Engineer: The target is a bacterial leucine-rich repeat domain-containing protein: MIKLRNNRISKILGLSKLKDLATLTLSDNEISKIEGLGALTNLKSLVLDGNKITKIEGLGNLSNLNKLQLNNNNITEIKGLENSTELKILTLGGNPINPNLIEKLGGLDDKGYAYDPQKFVNYCR

The starting nanobody, numbered sequentially along its chain, is: QVQLVESGGGLVQAGGSLRLSCAASGSLSGFYIMGWYRQAPGKQRELVAAISRNGNTNYADSVKGRFTLSRDNAKNTVYLQMNSLKPEDTAVYYCNVYNSRNYWGQGTQVTVSS

Structure prediction before any mutation:
Amino acid sequence: MIKLRNNRISKILGLSKLKDLATLTLSDNEISKIEGLGALTNLKSLVLDGNKITKIEGLGNLSNLNKLQLNNNNITEIKGLENSTELKILTLGGNPINPNLIEKLGGLDDKGYAYDPQKFVNYCR
Amino acid sequence: QVQLVESGGGLVQAGGSLRLSCAASGSLSGFYIMGWYRQAPGKQRELVAAISRNGNTNYADSVKGRFTLSRDNAKNTVYLQMNSLKPEDTAVYYCNVYNSRNYWGQGTQVTVSS
């Protein structure tokens, strides 16, 4: 478990050797790109709320990912989730995503939780 | 329940400018997105621009560089500044809020003559 909340981190670096890592929390940093996670194939929980992420990407090797939190980022499109087939918790609140697309995919609650994360995953295929 | 009041539409010549405003009232809490859609006759309603509570924007490719979406948090109001208007921008413009569901204004006509 690694928690580095509110640390002004701008890039995800130095994690490639932590192959047993199950939980990574990087809330409230300045991350703009999801990268450097490809070796973390055992990762189950990734929390990136309150960053500056513009694209959902870099998740292709994270097939065990169960929880992905992306509230309050700069995401505009639903892409990059196609391999997140175990995803049970997804947040996307506070991102400037097309609201009609959000509703088509089952919607988000008032705390940004997707009612049906797998609809978002399937949309990406 | 959220109510939306649009204003600022009208007739303008190509190359001109208009500013649309939308005031939201009612219960807005948590994560919400405000923005503008438009619908030309015979076409589907399309996103023009969206803005998050934190001010992050998303623009349709067809309006990037010409339209600017901004917000006044004290008034719960968003503004769409539309510059360099083209005849293809002619449509009914709808204010929108997403907060667990979509809420829509009644629409305001924008007509751009050549």

Where do they meet?

Analyst: On target loops spanning Asn71–Thr76, Gly93–Asn98 and Gly107–Gly112, and helical residues Pro99, Asn100, Ile102 and Glu103. All structures and binding changes here are computational predictions, not observations. Each round modifies the reference, the best design so far. Mutated residues are always the nanobody's, and their partners the target's.

Engineer: What about asparagine in place of Phe31 and valine in place of Tyr98?

Analyst: Phe31 in CDR1 lies against Asn71, Asn72, Gly93, Gly94 and Lys111. Tyr98 in CDR3 covers Pro99 and Ile102 and hydrogen-bonds to Leu108's backbone. Predicted affinity decreases sharply, with no reliable pose. Losing both rings probably removes too much packing.

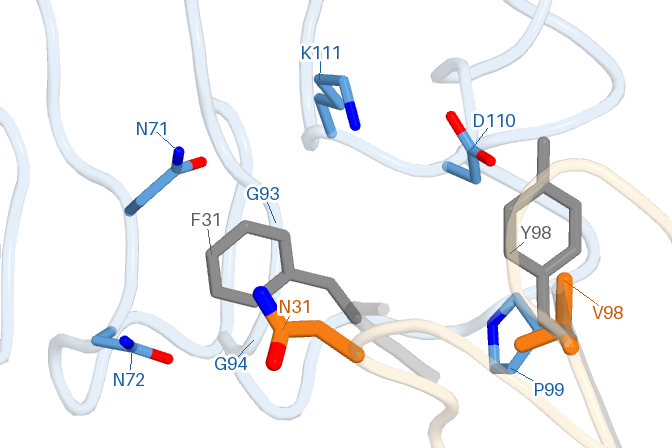
Asn31 and Val98 overlaid on the earlier pose near target Asn71, Gly94 and Pro99, with old side chains gray, new ones orange and target residues blue. Each close-up shows one of several predicted models, with close polar atoms joined by dashes; a bond that most other predictions lack is treated as absent in the text.

Engineer: Glutamine in place of Asn56, leucine in place of Asn99?

Analyst: Asn56 in CDR2 hydrogen-bonds to Asn74 and touches Pro96; Asn99 in CDR3 grazes Asp110. Computed binding goes up, making this the reference. Gln56 keeps those contacts, while Leu99 settles against Asp110, possibly supplying the gain.

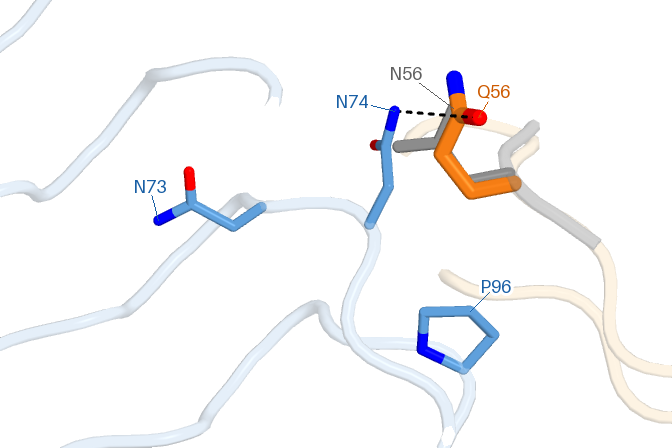
Glutamine in place of Asn56, beside target Asn74 and Pro96.

Engineer: Alanine in place of Gly30, histidine in place of Asn96?

Analyst: Gly30 brushes Asp110, and Asn96 brushes Pro99. The modelled interaction gets much weaker, and placement becomes uncertain. Such faint original contacts don't explain it.

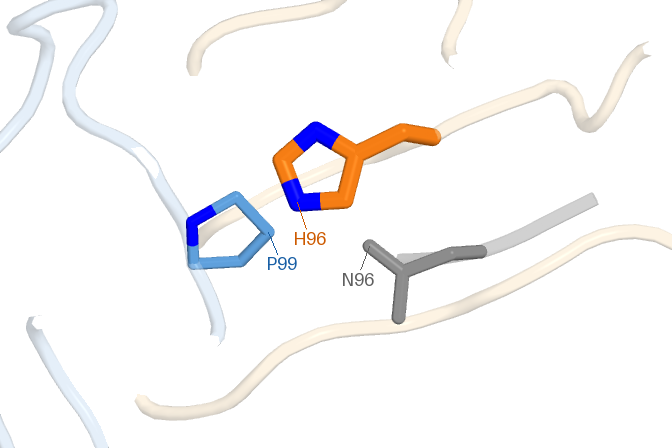
Histidine in place of Asn96, beside target Pro99.

Engineer: Lysine in place of Ser29, Phe31 and Leu99, with glutamine in place of Thr57?

Analyst: Ser29 skims Asp110, Leu99 rests on it, Phe31 sits by Gly93 and Lys111, and Thr57 skims Thr76 and Pro96. This is predicted to weaken binding greatly, leaving no dependable pose. Added positive charge near target Lys111 may contribute.

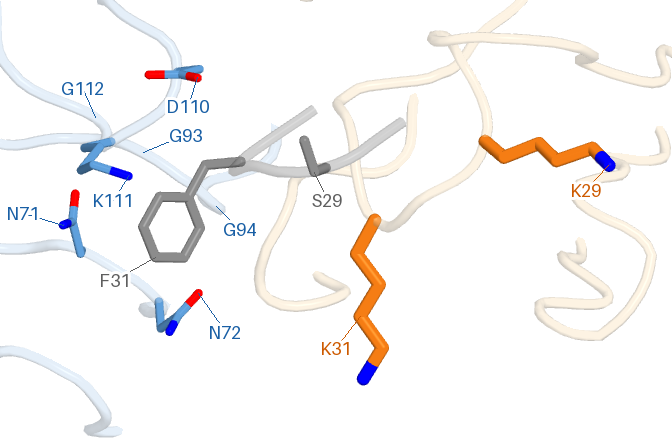
Lys29 and Lys31 overlaid on the earlier pose near target Asp110 and Lys111.

Engineer: Tyrosine in place of Ser52, leucine in place of Gln56, lysine in place of Tyr98 and glutamate in place of Ser100?

Analyst: Ser52 lies along Gly94–Pro96; the others hydrogen-bond to Asn74 and the Leu108 and Asp110 backbones, respectively. Computed binding goes far down, without a trustworthy pose. Crowding or lost hydrogen bonds could be responsible.

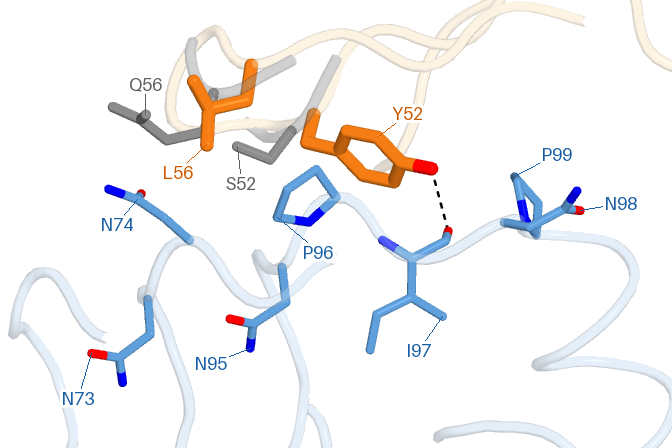
Tyr52 and Leu56 near target Asn74, Asn95 and Pro96.

Engineer: Arginine in place of Phe31, isoleucine in place of Leu99?

Analyst: Phe31 contacts the Asn71 and Gly93 loops, and Leu99 contacts Asp110. Predicted affinity decreases steeply, and the pose is unresolved. Arginine may suit Lys111's neighbourhood poorly, though isoleucine could contribute.

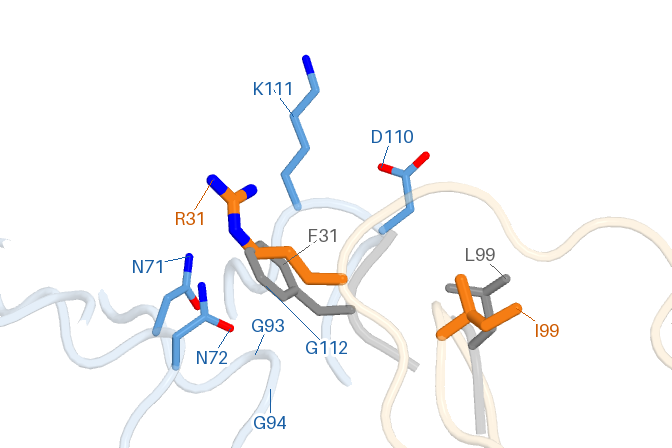
Arg31 and Ile99 near target Gly93, Asp110 and Lys111.

Engineer: Asparagine in place of Phe31, now with aspartate in place of Asn96?

Analyst: Phe31 spans those loops, while Asn96 hardly reaches Pro99. The modelled interaction gets far weaker. Asn31 hydrogen-bonds to Asn72 but loses the ring's other contacts, probably a poor trade. Asp96 stays peripheral.

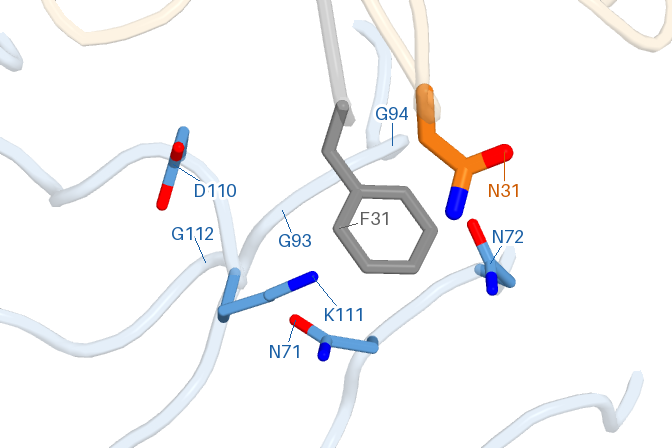
Asparagine in place of Phe31, near target Asn72 and Gly94.

Engineer: Leucine in place of Phe31, valine in place of Ile33, alanine in place of Gln56 and glycine in place of Ser100?

Analyst: Phe31 has a backbone hydrogen bond with Asp110, Ile33 touches Pro99, Gln56 bonds to Asn74, and Ser100 to Asp110's backbone. The set is predicted to strengthen binding and becomes the reference. Leu31's backbone bonds with Gly94 instead, Val33 meets Gly94, and nanobody Tyr98 gains a hydrogen bond to Glu103. Ala56 and Gly100 give up their bonds. Smaller side chains may collectively allow better seating.

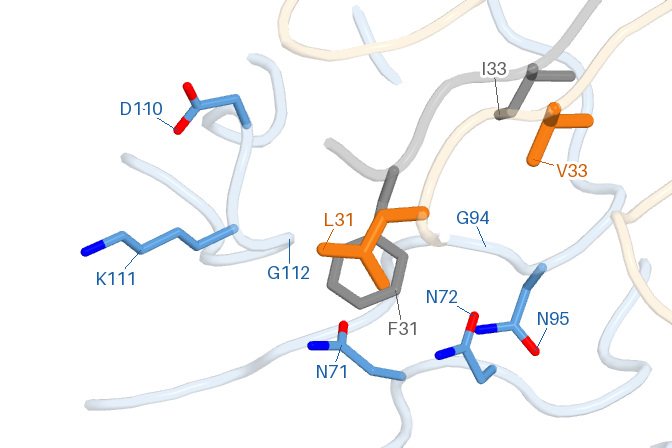
Leu31 and Val33 near target Asn71, Gly94 and Lys111.

Engineer: Phenylalanine in place of Leu31, lysine in place of Ser52?

Analyst: Leu31 touches Asn71, Gly93 and Lys111; Ser52 now only skirts Asn73, Asn74, Gly94 and Pro96. Computed binding goes down heavily. Phe31 loses Lys111, and Lys52 hydrogen-bonds along Asn72–Asn74. Nanobody Tyr37 loses its bonds to Asn98 and Asn100, suggesting a costly shift.

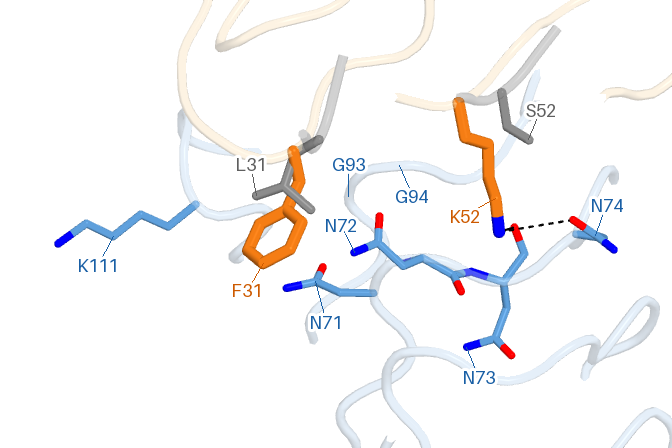
Phe31 and Lys52 near target Asn72, Asn73 and Asn74.

Engineer: Histidine in place of Leu31, arginine in place of Leu99?

Analyst: The leucines rest against Gly93 and Asp110, respectively. Predicted affinity decreases. His31 adds a hydrogen bond to Asn72, but Arg99 scarcely reaches Asp110. Opposite charge apparently doesn't guarantee a salt bridge.

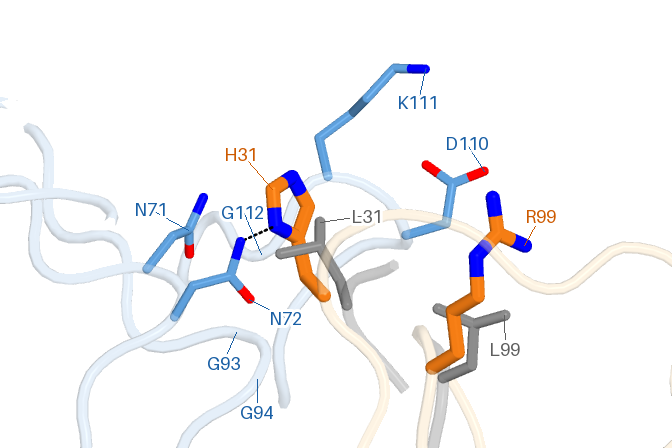
His31 and Arg99 near target Asn72 and Asp110.

Engineer: Tyrosine in place of Leu31, isoleucine in place of Thr57 and Asn96, and leucine in place of Asn58?

Analyst: Leu31 adjoins Gly93, Thr57 and Asn96 make glancing contacts, and Asn58 hydrogen-bonds to Pro96's backbone. The modelled interaction gets weaker. Tyr31 reaches Asn72 and Ile96 meets Pro99, but Leu58 cannot make that bond, one plausible cost.

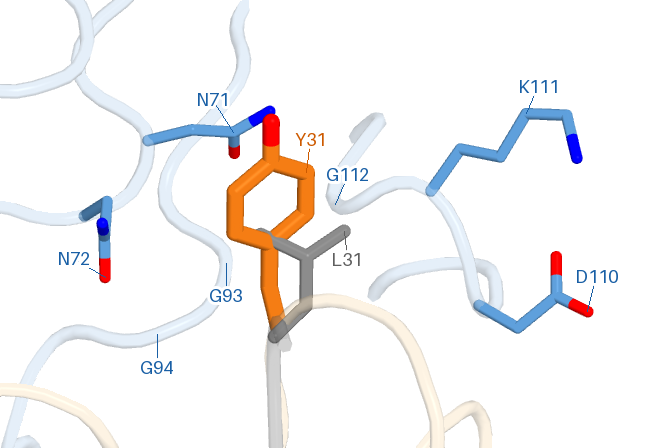
Tyrosine in place of Leu31, near target Asn72 and Lys111.

Engineer: Lysine in place of Ala56, tyrosine in place of Gly100?

Analyst: Ala56 touches Asn74; Gly100 hovers by Glu103 and Leu108–Asp110. These are predicted to weaken binding severely. Lys56 adds Pro96 and Tyr100 leans on Asp109 and Asp110, but nanobody Leu99 loses Asp110, perhaps through crowding.

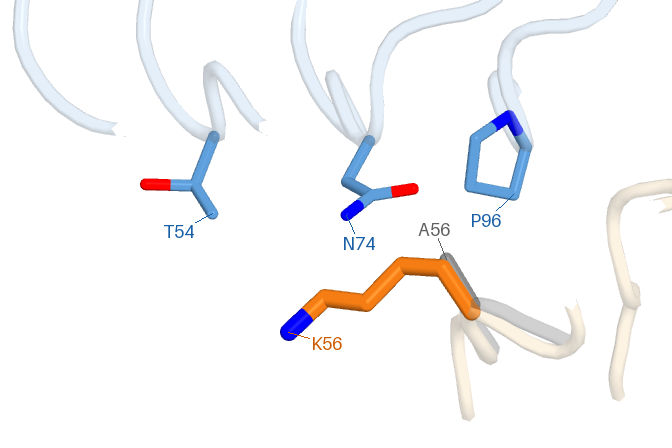
Lysine in place of Ala56, near target Asn74 and Pro96.

Engineer: Phenylalanine in place of Leu28, threonine in place of Ser29, glycine in place of Ala56 and serine in place of Leu99?

Analyst: Leu28 has no lasting partner, Ser29 grazes Asp110, Ala56 touches Asn74, and Leu99 touches Asp110. Computed binding goes down. Thr29 bonds to Asp110's backbone, but looser packing at Gly56 and Ser99 may outweigh that.

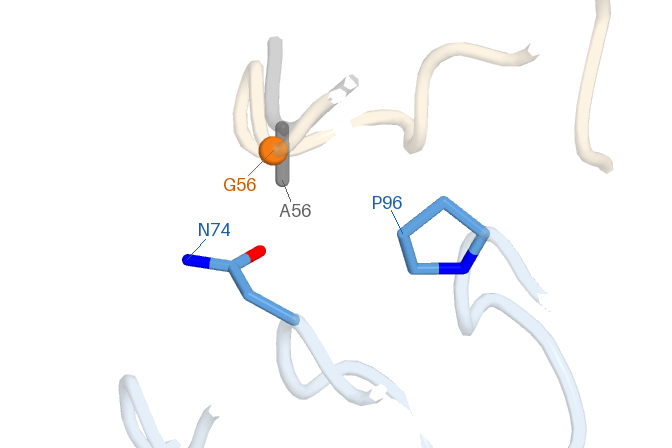
Glycine in place of Ala56, near target Asn74 and Pro96.

Engineer: Lysine in place of Arg53, methionine in place of Ala56?

Analyst: Arg53 brushes Asn72, and Ala56 sits against Asn74. Predicted affinity decreases markedly. Lys53 has no stable partner, while Met56 extends to target Lys52. The contacts don't account for so large a drop.

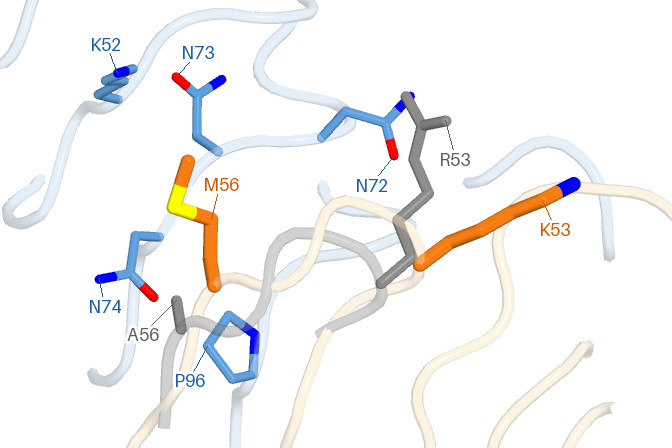
Lys53 and Met56 near target Lys52, Asn72 and Asn74.

Engineer: Isoleucine in place of Asn96, serine in place of Asn102?

Analyst: Both only skim Pro99, and Asn102 also Glu103. The modelled interaction gets stronger, giving a new reference. Ile96 presses against Pro99, and Ser102 hydrogen-bonds to Glu103 through side chain and backbone, while nanobody Tyr98 loses its Glu103 bond. Nonpolar cover for proline and donors for glutamate plausibly both help.

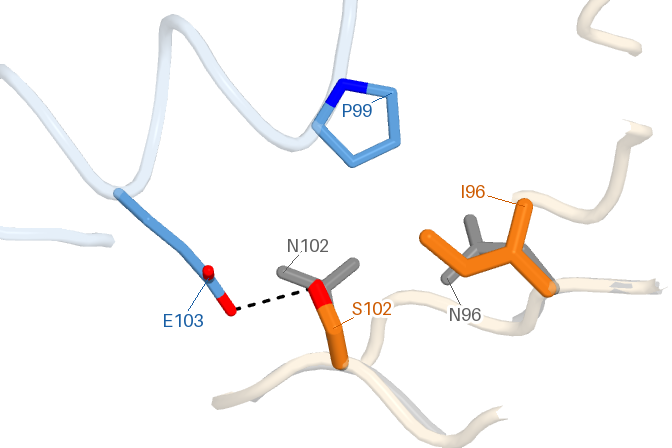
Ile96 and Ser102 beside target Pro99 and Glu103.

Engineer: Alanine in place of Val33, leucine in place of Gly100?

Analyst: Val33 contacts Gly94; Gly100 lies lightly along Leu108–Asp110. Computed binding goes down drastically, with no credible pose. Leucine may crowd that loop, or alanine leave a gap.

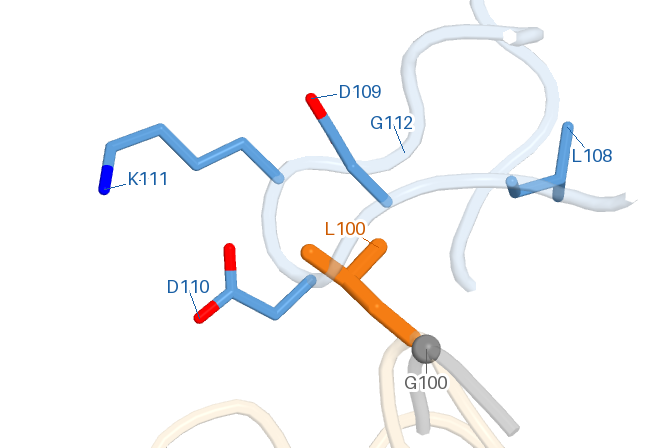
Leu100 overlaid on the earlier pose near target Leu108, Asp109 and Asp110.

Engineer: Leucine in place of Ala56, arginine in place of Ser102?

Analyst: Ala56 now touches Asn74 and Pro96, and Ser102 bonds to Glu103. The pair is predicted to weaken binding. Leu56 loses Pro96; Arg102 bonds to Asn100 and merely rests against Glu103, probably a poorer arrangement.

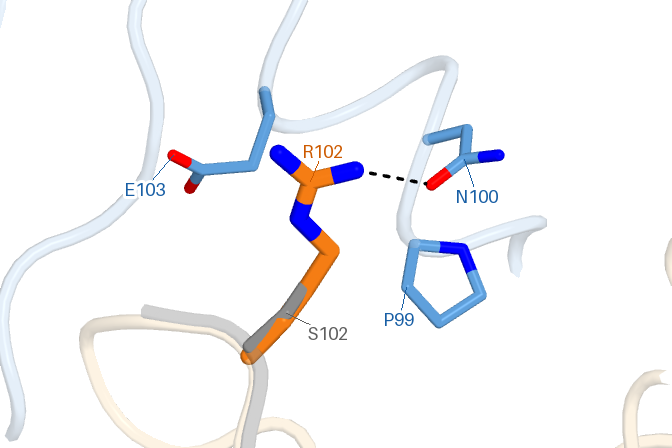
Arginine in place of Ser102, near target Asn100 and Glu103.

Engineer: Phenylalanine in place of Ala56, threonine in place of Tyr98?

Analyst: Ala56 adjoins Asn74 and Pro96; Tyr98 covers Pro99, Ile102 and Glu103 and bonds to Leu108's backbone. Predicted affinity decreases greatly. Phe56 reaches Thr54 and Thr76, Thr98 only grazes Pro99, and nanobody Ser102 loses its Glu103 bonds. Removing tyrosine likely undermines the helix contact.

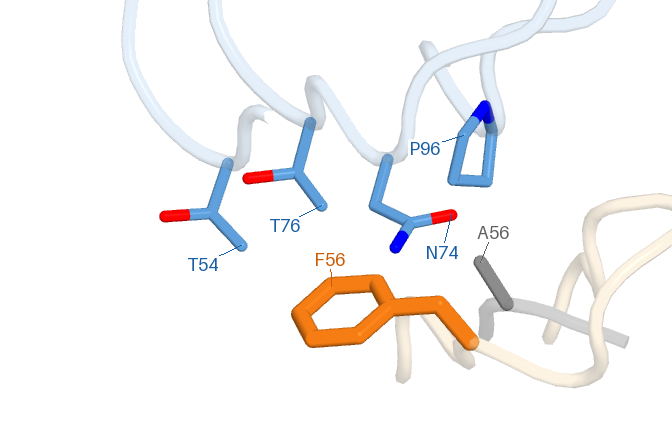
Phenylalanine in place of Ala56, near target Thr54, Asn74 and Thr76.

Engineer: Which design comes out best?

Analyst: The one carrying Leu31, Val33, Ala56, Ile96, Leu99, Gly100 and Ser102. Its predicted affinity is far above the start's, and its interface is confidently modelled: QVQLVESGGGLVQAGGSLRLSCAASGSLSGLYVMGWYRQAPGKQRELVAAISRNGATNYADSVKGRFTLSRDNAKNTVYLQMNSLKPEDTAVYYCIVYLGRSYWGQGTQVTVSS

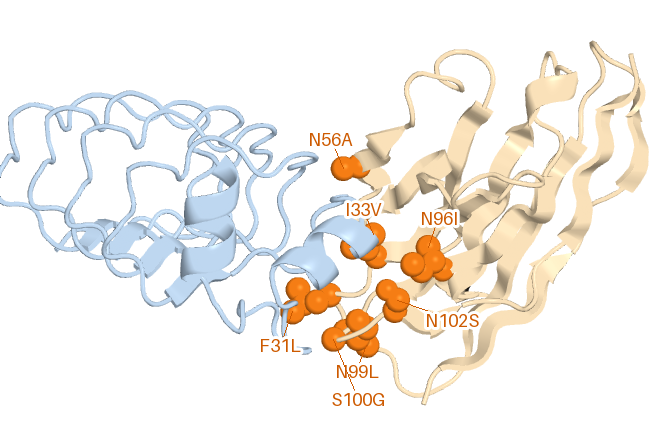
The final complex, with the target pale blue, the nanobody pale orange and side chains differing from the start as orange spheres.

Engineer: What does this target want from a binder?

Analyst: The predictions favor nonpolar packing with well-placed hydrogen bonds, though mutations always come in groups, so individual preferences are inferred. Around the target's helix, they favor nanobody Tyr98 and Ile96 over Pro99, Ser102 bonding to Glu103, and framework Tyr37 bonding to Asn98 and Asn100. On the target's loops, they favor nanobody Leu31 and Val33 by Gly94, compact Ala56 by Asn74, Asn58 bonding to Pro96's backbone, and Leu99 against Asp110.

They disfavor replacing the nanobody's Tyr98, polar or charged side chains at its positions 31 and 99, and bulk at 52, 56 or 100, even where it adds contacts.